Client: What chemical problem does this site on the Bacillaceae cytidyltransferase-like domain-containing protein pose?

Consultant: It mixes lysine, arginine and histidine side chains with leucines and an exposed stretch of strand backbone. A binder has to cover greasy patches while satisfying the polar groups beside them. All structures and outcomes here are computed rather than measured, with each variant judged on its predicted interface.

Client: The target sequence is: MNSKLVTVNSLVDIVKEQKKKQHNIILAGGCFDFFHPGHLDYLREAKLLNGVVIVGVNSDQSFTKVKGKPPLFTFMDRVSILSALEYVDYVVKIDEFNLADMIEKIKPNYFVKGIDYKGKLIPEHRTAHIVGTKVLCLGKRKRFSSTELKNTLKY

The starting minibinder is: NNESIQEDLNLNAALDKIFNMLDAIRAAGYYDLEIAKYIAKTIMAAFKEDHVEYNEELLKARAAETAKILGITDPEAAEAPMLMLLQEAREQ

Computed backbone of the complex, before any changes:
Amino acid sequence: MNSKLVTVNSLVDIVKEQKKKQHNIILAGGCFDFFHPGHLDYLREAKLLNGVVIVGVNSDQSFTKVKGKPPLFTFMDRVSILSALEYVDYVVKIDEFNLADMIEKIKPNYFVKGIDYKGKLIPEHRTAHIVGTKVLCLGKRKRFSSTELKNTLKY
Amino acid sequence: NNESIQEDLNLNAALDKIFNMLDAIRAAGYYDLEIAKYIAKTIMAAFKEDHVEYNEELLKARAAETAKILGITDPEAAEAPMLMLLQEAREQ
């Protein structure tokens, strides 16, 4: 299986080369534990920004710190799923609580979040301002909550 | 979707103005009520100019960021005065 996982050091070099070619650099963040169509919409829209799509994925340890419980899928399982997507060019591990440090290191043209963050201030906004990154919220509005889906299926 | 992206870009532009203002105030060493009023008025002007609809969550986040710049360690202690000043500026 061809993994798209790169180290931070390799990613910095990749980003420098892509910027020389005047390609957009798009950083997308997420836990991506239970992959669903909303994630696919989100990543497809990120690719439509016409550039190199880099997905920052929380390690199992940083996931646990952020969510208060371990992920359902290990880091490498989540990487394997993301690596199979045509919309994803690279994956990088995030050991921090958010992506502010990664934004500072690679200075992407866009940092993207899911649509649920629309209109909300996030921790990465300050760093994005400092380095000139534009923050966008992509994807479609939530289709159903877990509760609403269970009620619809009458189980 | 170009409209949704433009909304995000408008928010980015408004936040850029607010962060630049807060950085300038911090650099100048100003930490009083008159500066807070000036900040609130400038924030409201930036939102109107960039066609950004503000909401309570965004307003609270701006109060928290202002508290960090002014050296106030309790974000809740800064939140209420900043929200009050932003509301007063909005109504004018």
């Amino acid at each position: 299986m061809n993994s798209k996982l790169v180290t931070v050091n390799s990613l910095v070099d990749i980003v420098k080369e892509q910027k020389k070619k005047q390609h957009n650099i798009i950083l997308a963040g997420g836990c991506f534990d239970f992959f669903h169509p909303g994630h696919l919409d989100y990543l497809r829209e990120a690719k439509l920004l016409n550039g190199v799509v880099i997905v920052g994925v929380n390690s199992d340890q940083s996931f646990t710190k952020v969510k208060g419980k371990p992920p359902l899928f290990t880091f490498m399982d989540r990487v394997s799923i993301l690596s199979a997507l045509e919309y994803v060019d690279y994956v990088v591990k995030i050991d921090e609580f958010n992506l502010a440090d990664m934004i500072e290191k690679i200075k992407p043209n866009y940092f993207v979040k899911g649509i649920d963050y629309k209109g909300k201030l996030i921790p990465e906004h300050r760093t994005a301002h400092i380095v000139g990154t534009k923050v966008l919220c992509l994807g479609k509005r939530k289709r159903f909550s877990s509760t609403e889906l269970k009620n619809t299926l009458k189980y | 979707n170009n409209e949704s992206i433009q909304e995000d870009l408008n928010l980015n532009a408004a936040l850029d103005k607010i962060f630049n203002m807060l950085d300038a105030i911090r650099a100048a060493g100003y930490y009083d009520l008159e500066i807070a009023k000036y900040i609130a008025k400038t924030i409201m002007a930036a939102f109107k100019e960039d066609h950004v609809e503000y909401n309570e969550e965004l307003l609270k986040a701006r109060a928290a960021e202002t508290a960090k710049i002014l050296g106030i360690t309790d974000p809740e202690a800064a939140e209420a005065p900043m929200l009050m000043l932003l509301q007063e500026a909005r109504e004018q």

How do they meet?

Consultant: In the model, the binder's first helix runs along the target's K118 loop, the helix bearing H125, R126 and H129, and the strand from K134 to C137. We compare each trial with the parent, the best design so far.

Client: Binder A80, in helix 4, has no steady target contact. Does A80Q help or hurt?

Consultant: It hurts, by prediction. The model no longer places the binder reliably, which the contacts don't explain.

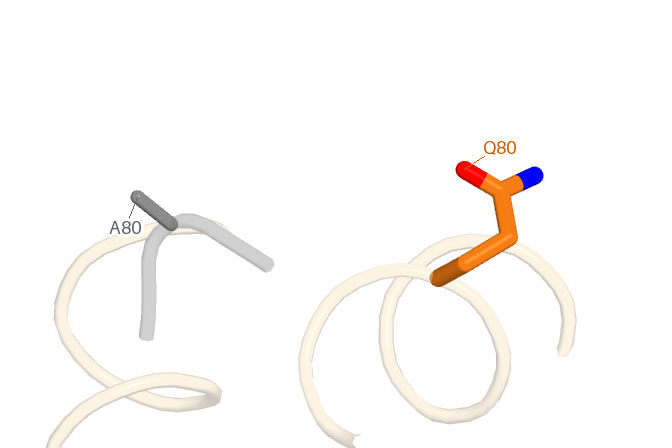
A80Q on the parent's pose, with the old side chain gray and the new one orange; target residues, blue in these close-ups, are too distant to appear. Each close-up shows one of several predicted models, with close polar atoms joined by dashes; the text follows the consensus of the predictions, so the two can differ.

Client: Binder N12, in helix 1, rests against target K134 and V135 and hydrogen-bonds to the V135 backbone. If we introduce N12F, should we expect improvement?

Consultant: No, expect a decline, with no dependable pose. Phenylalanine cannot make that side-chain hydrogen bond and may be too bulky beside the strand.

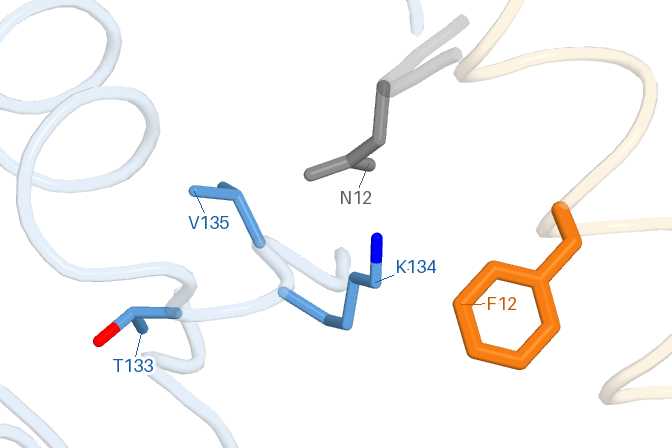
N12F on the parent's pose, with target T133, K134 and V135.

Client: Binder D16, a turn further along, touches and hydrogen-bonds to target H129. Would you expect D16Q to help engagement?

Consultant: No, it should hinder it, and the docking becomes uncertain. Glutamine can hydrogen-bond, but its extra length may misplace the polar tip.

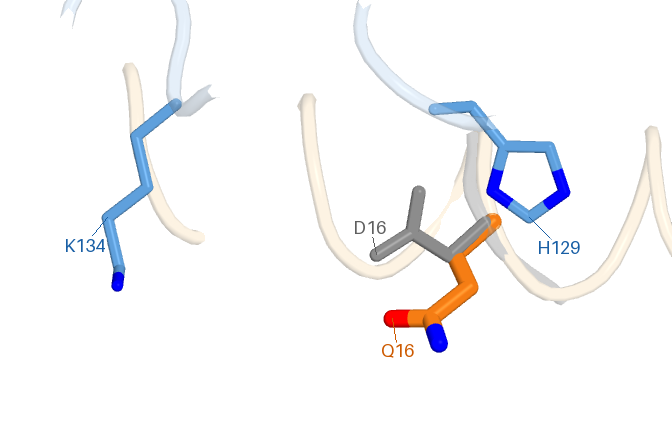
D16Q with target H129 and K134.

Client: Say we combine N12Y, L15Y and E57F. Binder N12 meets the strand, L15 lies against target L121 and H125, and E57 in helix 3 touches target K120. Gain, loss or no real change?

Consultant: A predicted loss, without a clear pose. The rings may crowd the interface, and N12's amide is gone again, but no single change can be blamed.

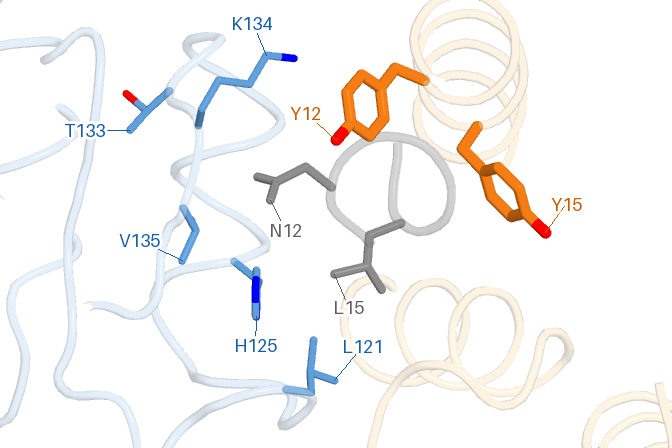
N12Y and L15Y on the parent's pose, with target L121, H125 and T133 to V135.

Client: Binder E7 forms a salt bridge with target K118, L15 covers L121 and H125, and F19 lies across H125, R126 and H129. Do E7M, L15I and F19H together help or hurt?

Consultant: They are predicted to hurt, leaving the placement unresolved. Losing a charge pair, reshaping the leucine or making the ring polar could each contribute.

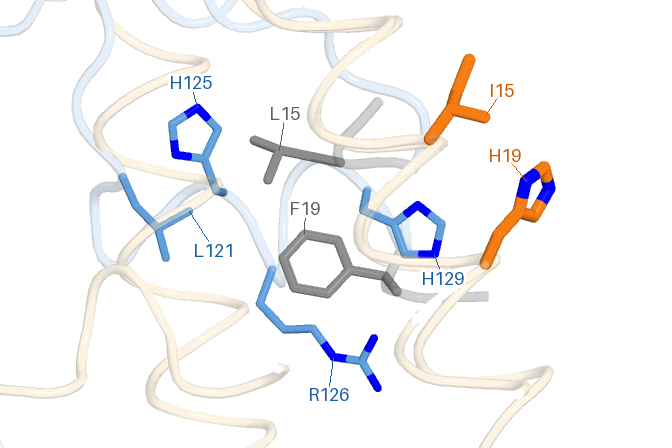
F19H and L15I on the parent's pose, with target L121, H125, R126 and H129.

Client: Binder D8 pairs with target K118, touches L136 and hydrogen-bonds to the C137 backbone. Should we expect D8E to improve things?

Consultant: No, expect a decline, and no trustworthy pose. The charge is unchanged, so reach probably matters: an extra methylene may keep the carboxylate from meeting both lysine and backbone.

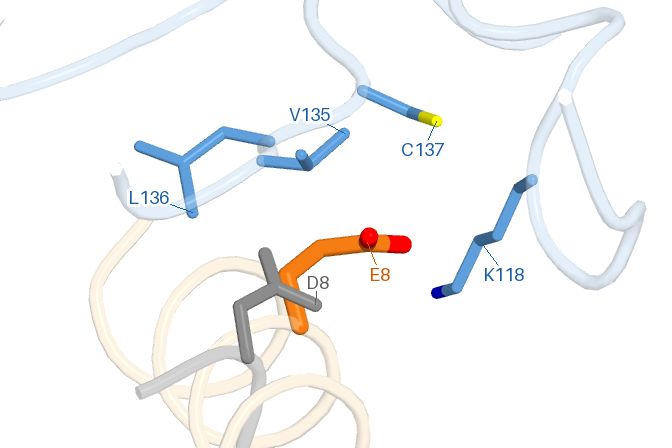
D8E with target K118 and V135 to C137.

Client: Binder Q6 and N10 in helix 1 and M82 in helix 4 make no steady target contact. Would you expect Q6R, N10Q and M82K to help?

Consultant: Yes, they should help, and this becomes the parent. None of the new side chains settles against the target. Elsewhere, binder K48 gains a backbone-to-backbone hydrogen bond with target G119, binder I69 reaches target P123, and N12 stops touching K134. The effect seems indirect, and we cannot credit one change.

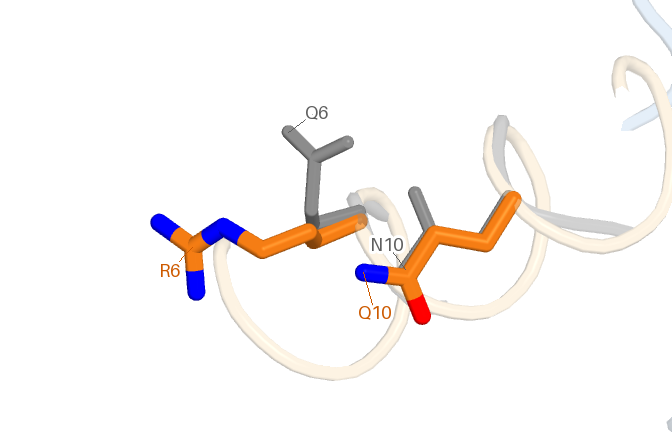
Q6R and N10Q, with no target residue near enough to draw.

Client: In this parent, binder E7 lies against target K118 and keeps their salt bridge. Say we make E7Y. Gain, loss or no real change?

Consultant: A large predicted loss, with the docking in doubt. Like methionine earlier, tyrosine lacks the negative charge, suggesting that K118 needs an acidic partner here.

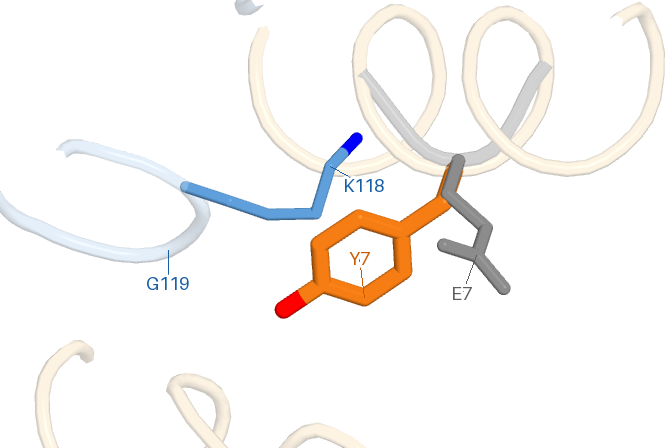
E7Y with target K118 and G119.

Client: Binder K68, in helix 3, has no lasting target contact. Does K68R help or hurt?

Consultant: It is predicted to hurt. No reliable pose emerges even though the charge is kept, and the contacts offer no reason.

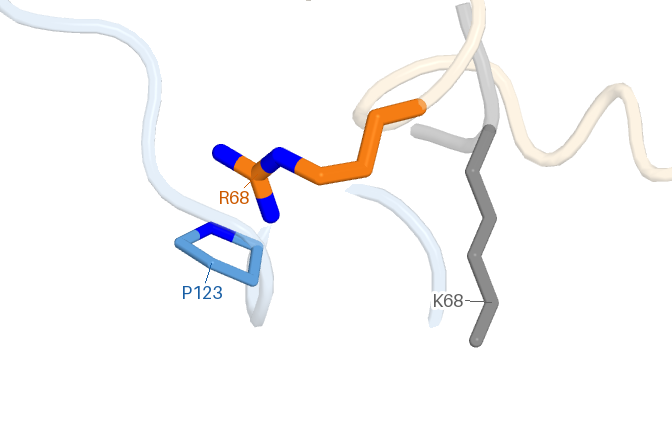
K68R with target P123.

Client: Binder L15 covers target L121 and H125. In helix 2, F47 lies along target G119 to L121, and D50 forms a salt bridge with K120. Should we expect L15Q, F47L and D50S to improve the binder?

Consultant: No, expect a steep decline, with no settled pose. Reduced hydrophobic cover and a lost charge pair are plausible causes, but we cannot separate them.

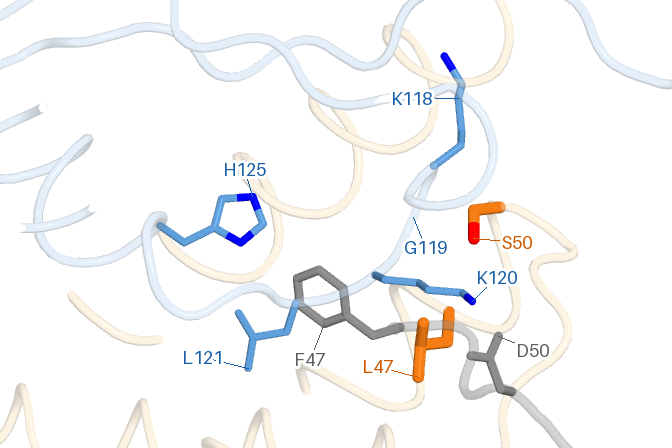
F47L and D50S on the parent's pose, with target K118 to L121 and H125.

Client: Binder P81, in helix 4, makes no steady target contact. Would you expect P81L to help engagement?

Consultant: No, predicted engagement is about the same, so the parent stays. Leucine finds no partner either. Binder K48 loses its hydrogen bond to target G119, suggesting that bond is dispensable.

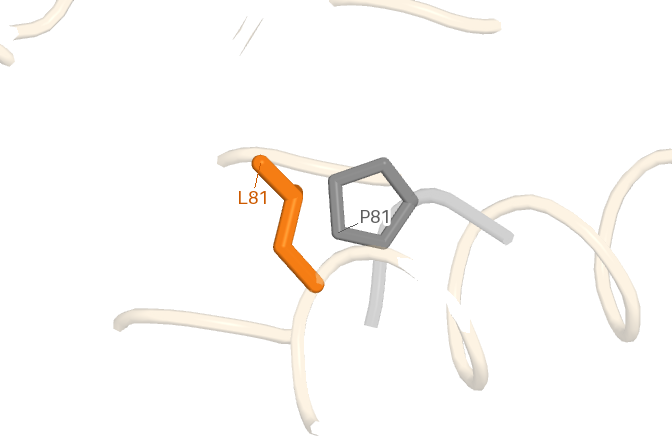
P81L with the parent laid onto the new pose and no target residue near enough to draw.

Client: Binder I69, in helix 3, sits against target L121, I122 and P123. Say we make I69Y. Gain, loss or no real change?

Consultant: A predicted loss. Tyrosine leaves that nonpolar patch for target R126, and the K48 bond to G119 disappears. The larger ring may fit the patch poorly.

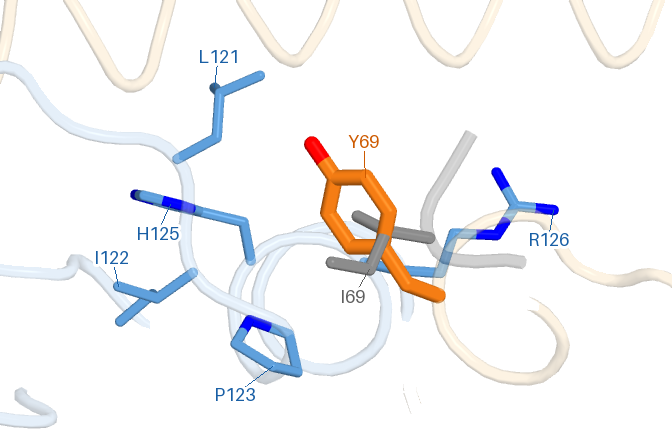
I69Y with target L121 to P123, H125 and R126.

Client: Binder L15, F47 and I69 all touch target L121 and its neighbors. Do L15Q, F47N and I69L help or hurt?

Consultant: They hurt badly in the prediction, and the pose is uncertain. Putting polar amides in place of greasy side chains around L121 is a likely cause, though no change is isolated.

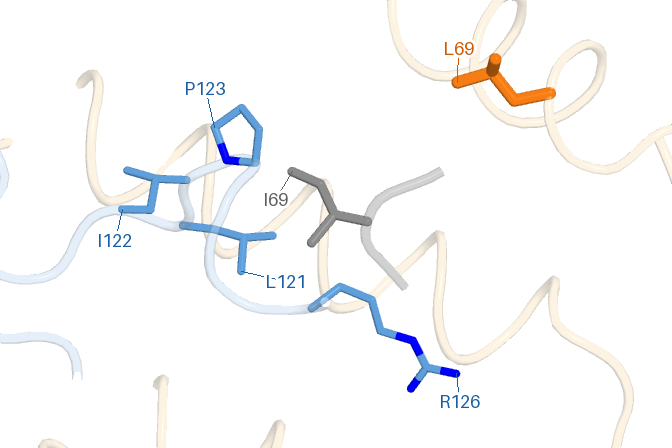
I69L on the parent's pose, with target L121 to P123 and R126.

Client: Binder D16 still touches and hydrogen-bonds to target H129. If we introduce D16E, should we expect improvement?

Consultant: No, expect a sharp decline, with no credible docking. Glutamate keeps the charge but shares glutamine's length, which points to a side chain too long for this spot.

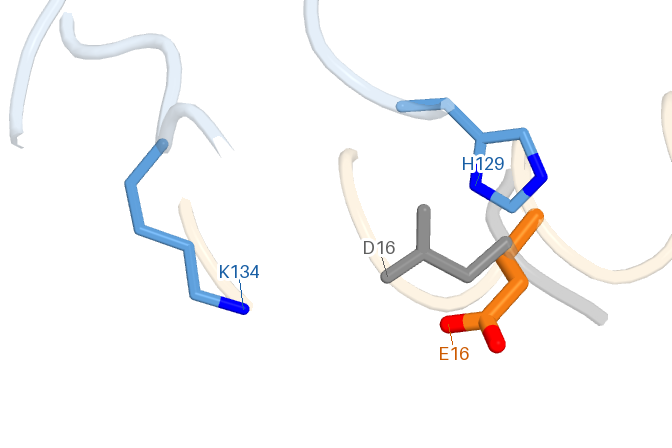
D16E with target H129 and K134.

Client: Binder R62, in helix 3, has no steady target contact. Would you expect R62M to help?

Consultant: Yes, it should help greatly, and it becomes the parent. M62 settles against target L121, as does binder L58, while binder E57 touches target K120 and forms a salt bridge with it. Binder F47 leaves that loop. Flexible, nonpolar methionine probably suits the leucine better than charged arginine, letting helix 3 take over from F47.

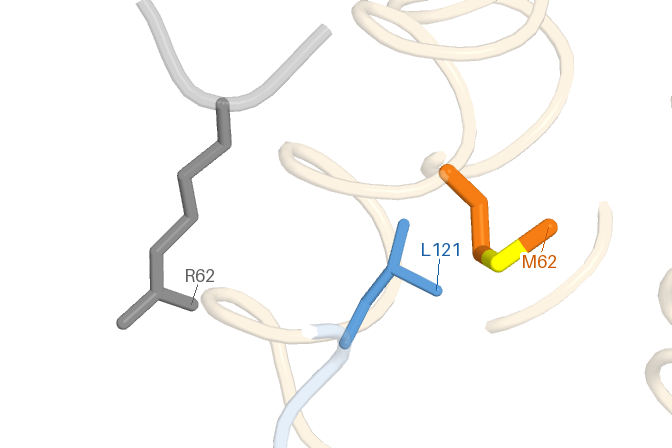
R62M with target L121, the earlier parent laid onto the new pose.

Client: Binder N12 now touches target V135 and hydrogen-bonds to its backbone. Say we make N12D. Gain, loss or no real change?

Consultant: A large predicted loss. Aspartate shows the same contacts, so they don't explain it. Possibly the strand needs asparagine's amide, which both donates and accepts hydrogen bonds, as neither aspartate nor the earlier rings can in the same geometry.

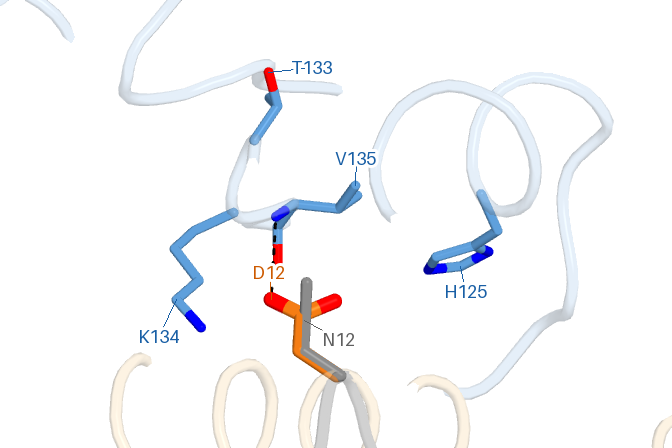
N12D with target H125 and T133 to V135.

Client: Binder F19 lies across target H125, R126 and H129. Does F19K help or hurt?

Consultant: It is predicted to hurt severely, and the model cannot settle on a pose. Lysine removes a broad nonpolar face and brings positive charge near R126, either of which could be costly.

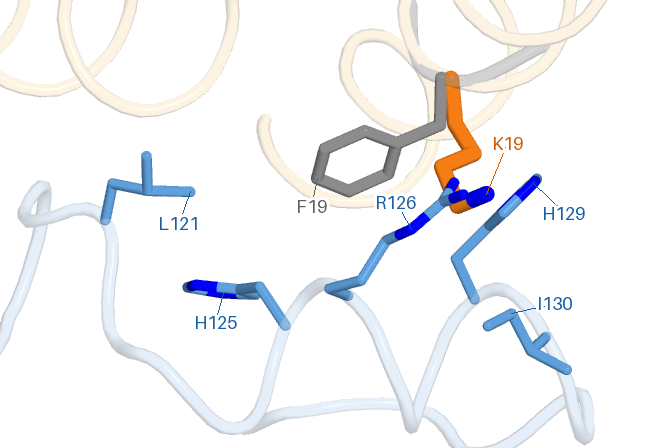
F19K on the parent's pose, with target L121, H125, R126, H129 and I130.

Client: Binder D16 remains against target H129, hydrogen-bonded to it. Should we expect D16S to improve the binder?

Consultant: No, expect no meaningful change, so the parent stays. Serine keeps the hydrogen bond, though not the packing. Set beside glutamine and glutamate, this suggests that a short polar side chain matters more than charge.

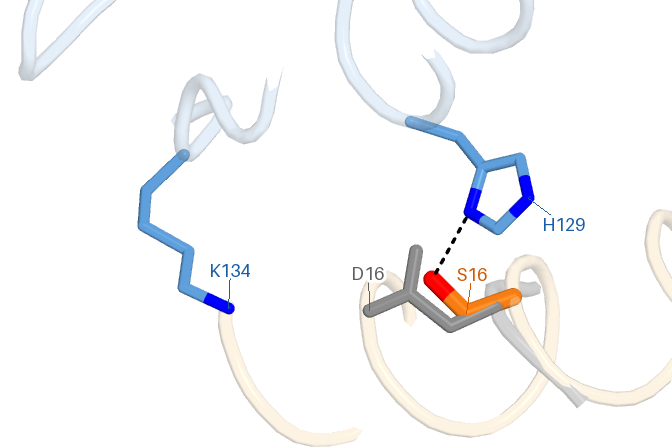
D16S with target H129 and K134.

Client: Which design is best overall?

Consultant: The one carrying Q6R, N10Q, M82K and R62M. Its predicted interface is confident and far better than the starting one.

Its sequence is: NNESIREDLQLNAALDKIFNMLDAIRAAGYYDLEIAKYIAKTIMAAFKEDHVEYNEELLKAMAAETAKILGITDPEAAEAPKLMLLQEAREQ

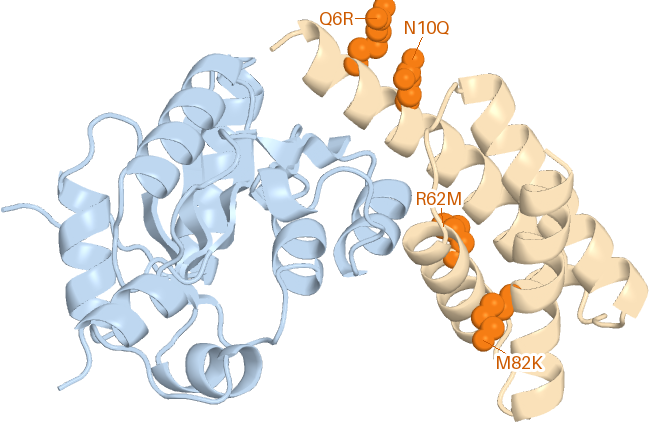
The final complex, with the target pale blue, the binder pale orange and side chains that differ from the start as orange spheres.

Client: So what does this target want from a binder?

Consultant: The predictions favor a closely fitted first helix. That means acidic E7 and short, acidic D8 at target K118, the N12 amide at the V135 backbone, aspartate or serine at binder position 16 for target H129, and F19 across H125, R126 and H129. Binder D23 also pairs with target R126, though its importance is untested.

They also favor nonpolar cover for target L121, supplied by binder M62, L58 and L15, with E57 pairing with target K120 alongside. L15 only changes in combinations, so its own role is less certain.

In the binder, they argue against longer side chains at 8 and 16, rings or aspartate at 12, tyrosine at 7 or 69, and lysine at 19. Even swaps that keep the charge, or lie outside the contacts, can weaken predicted binding.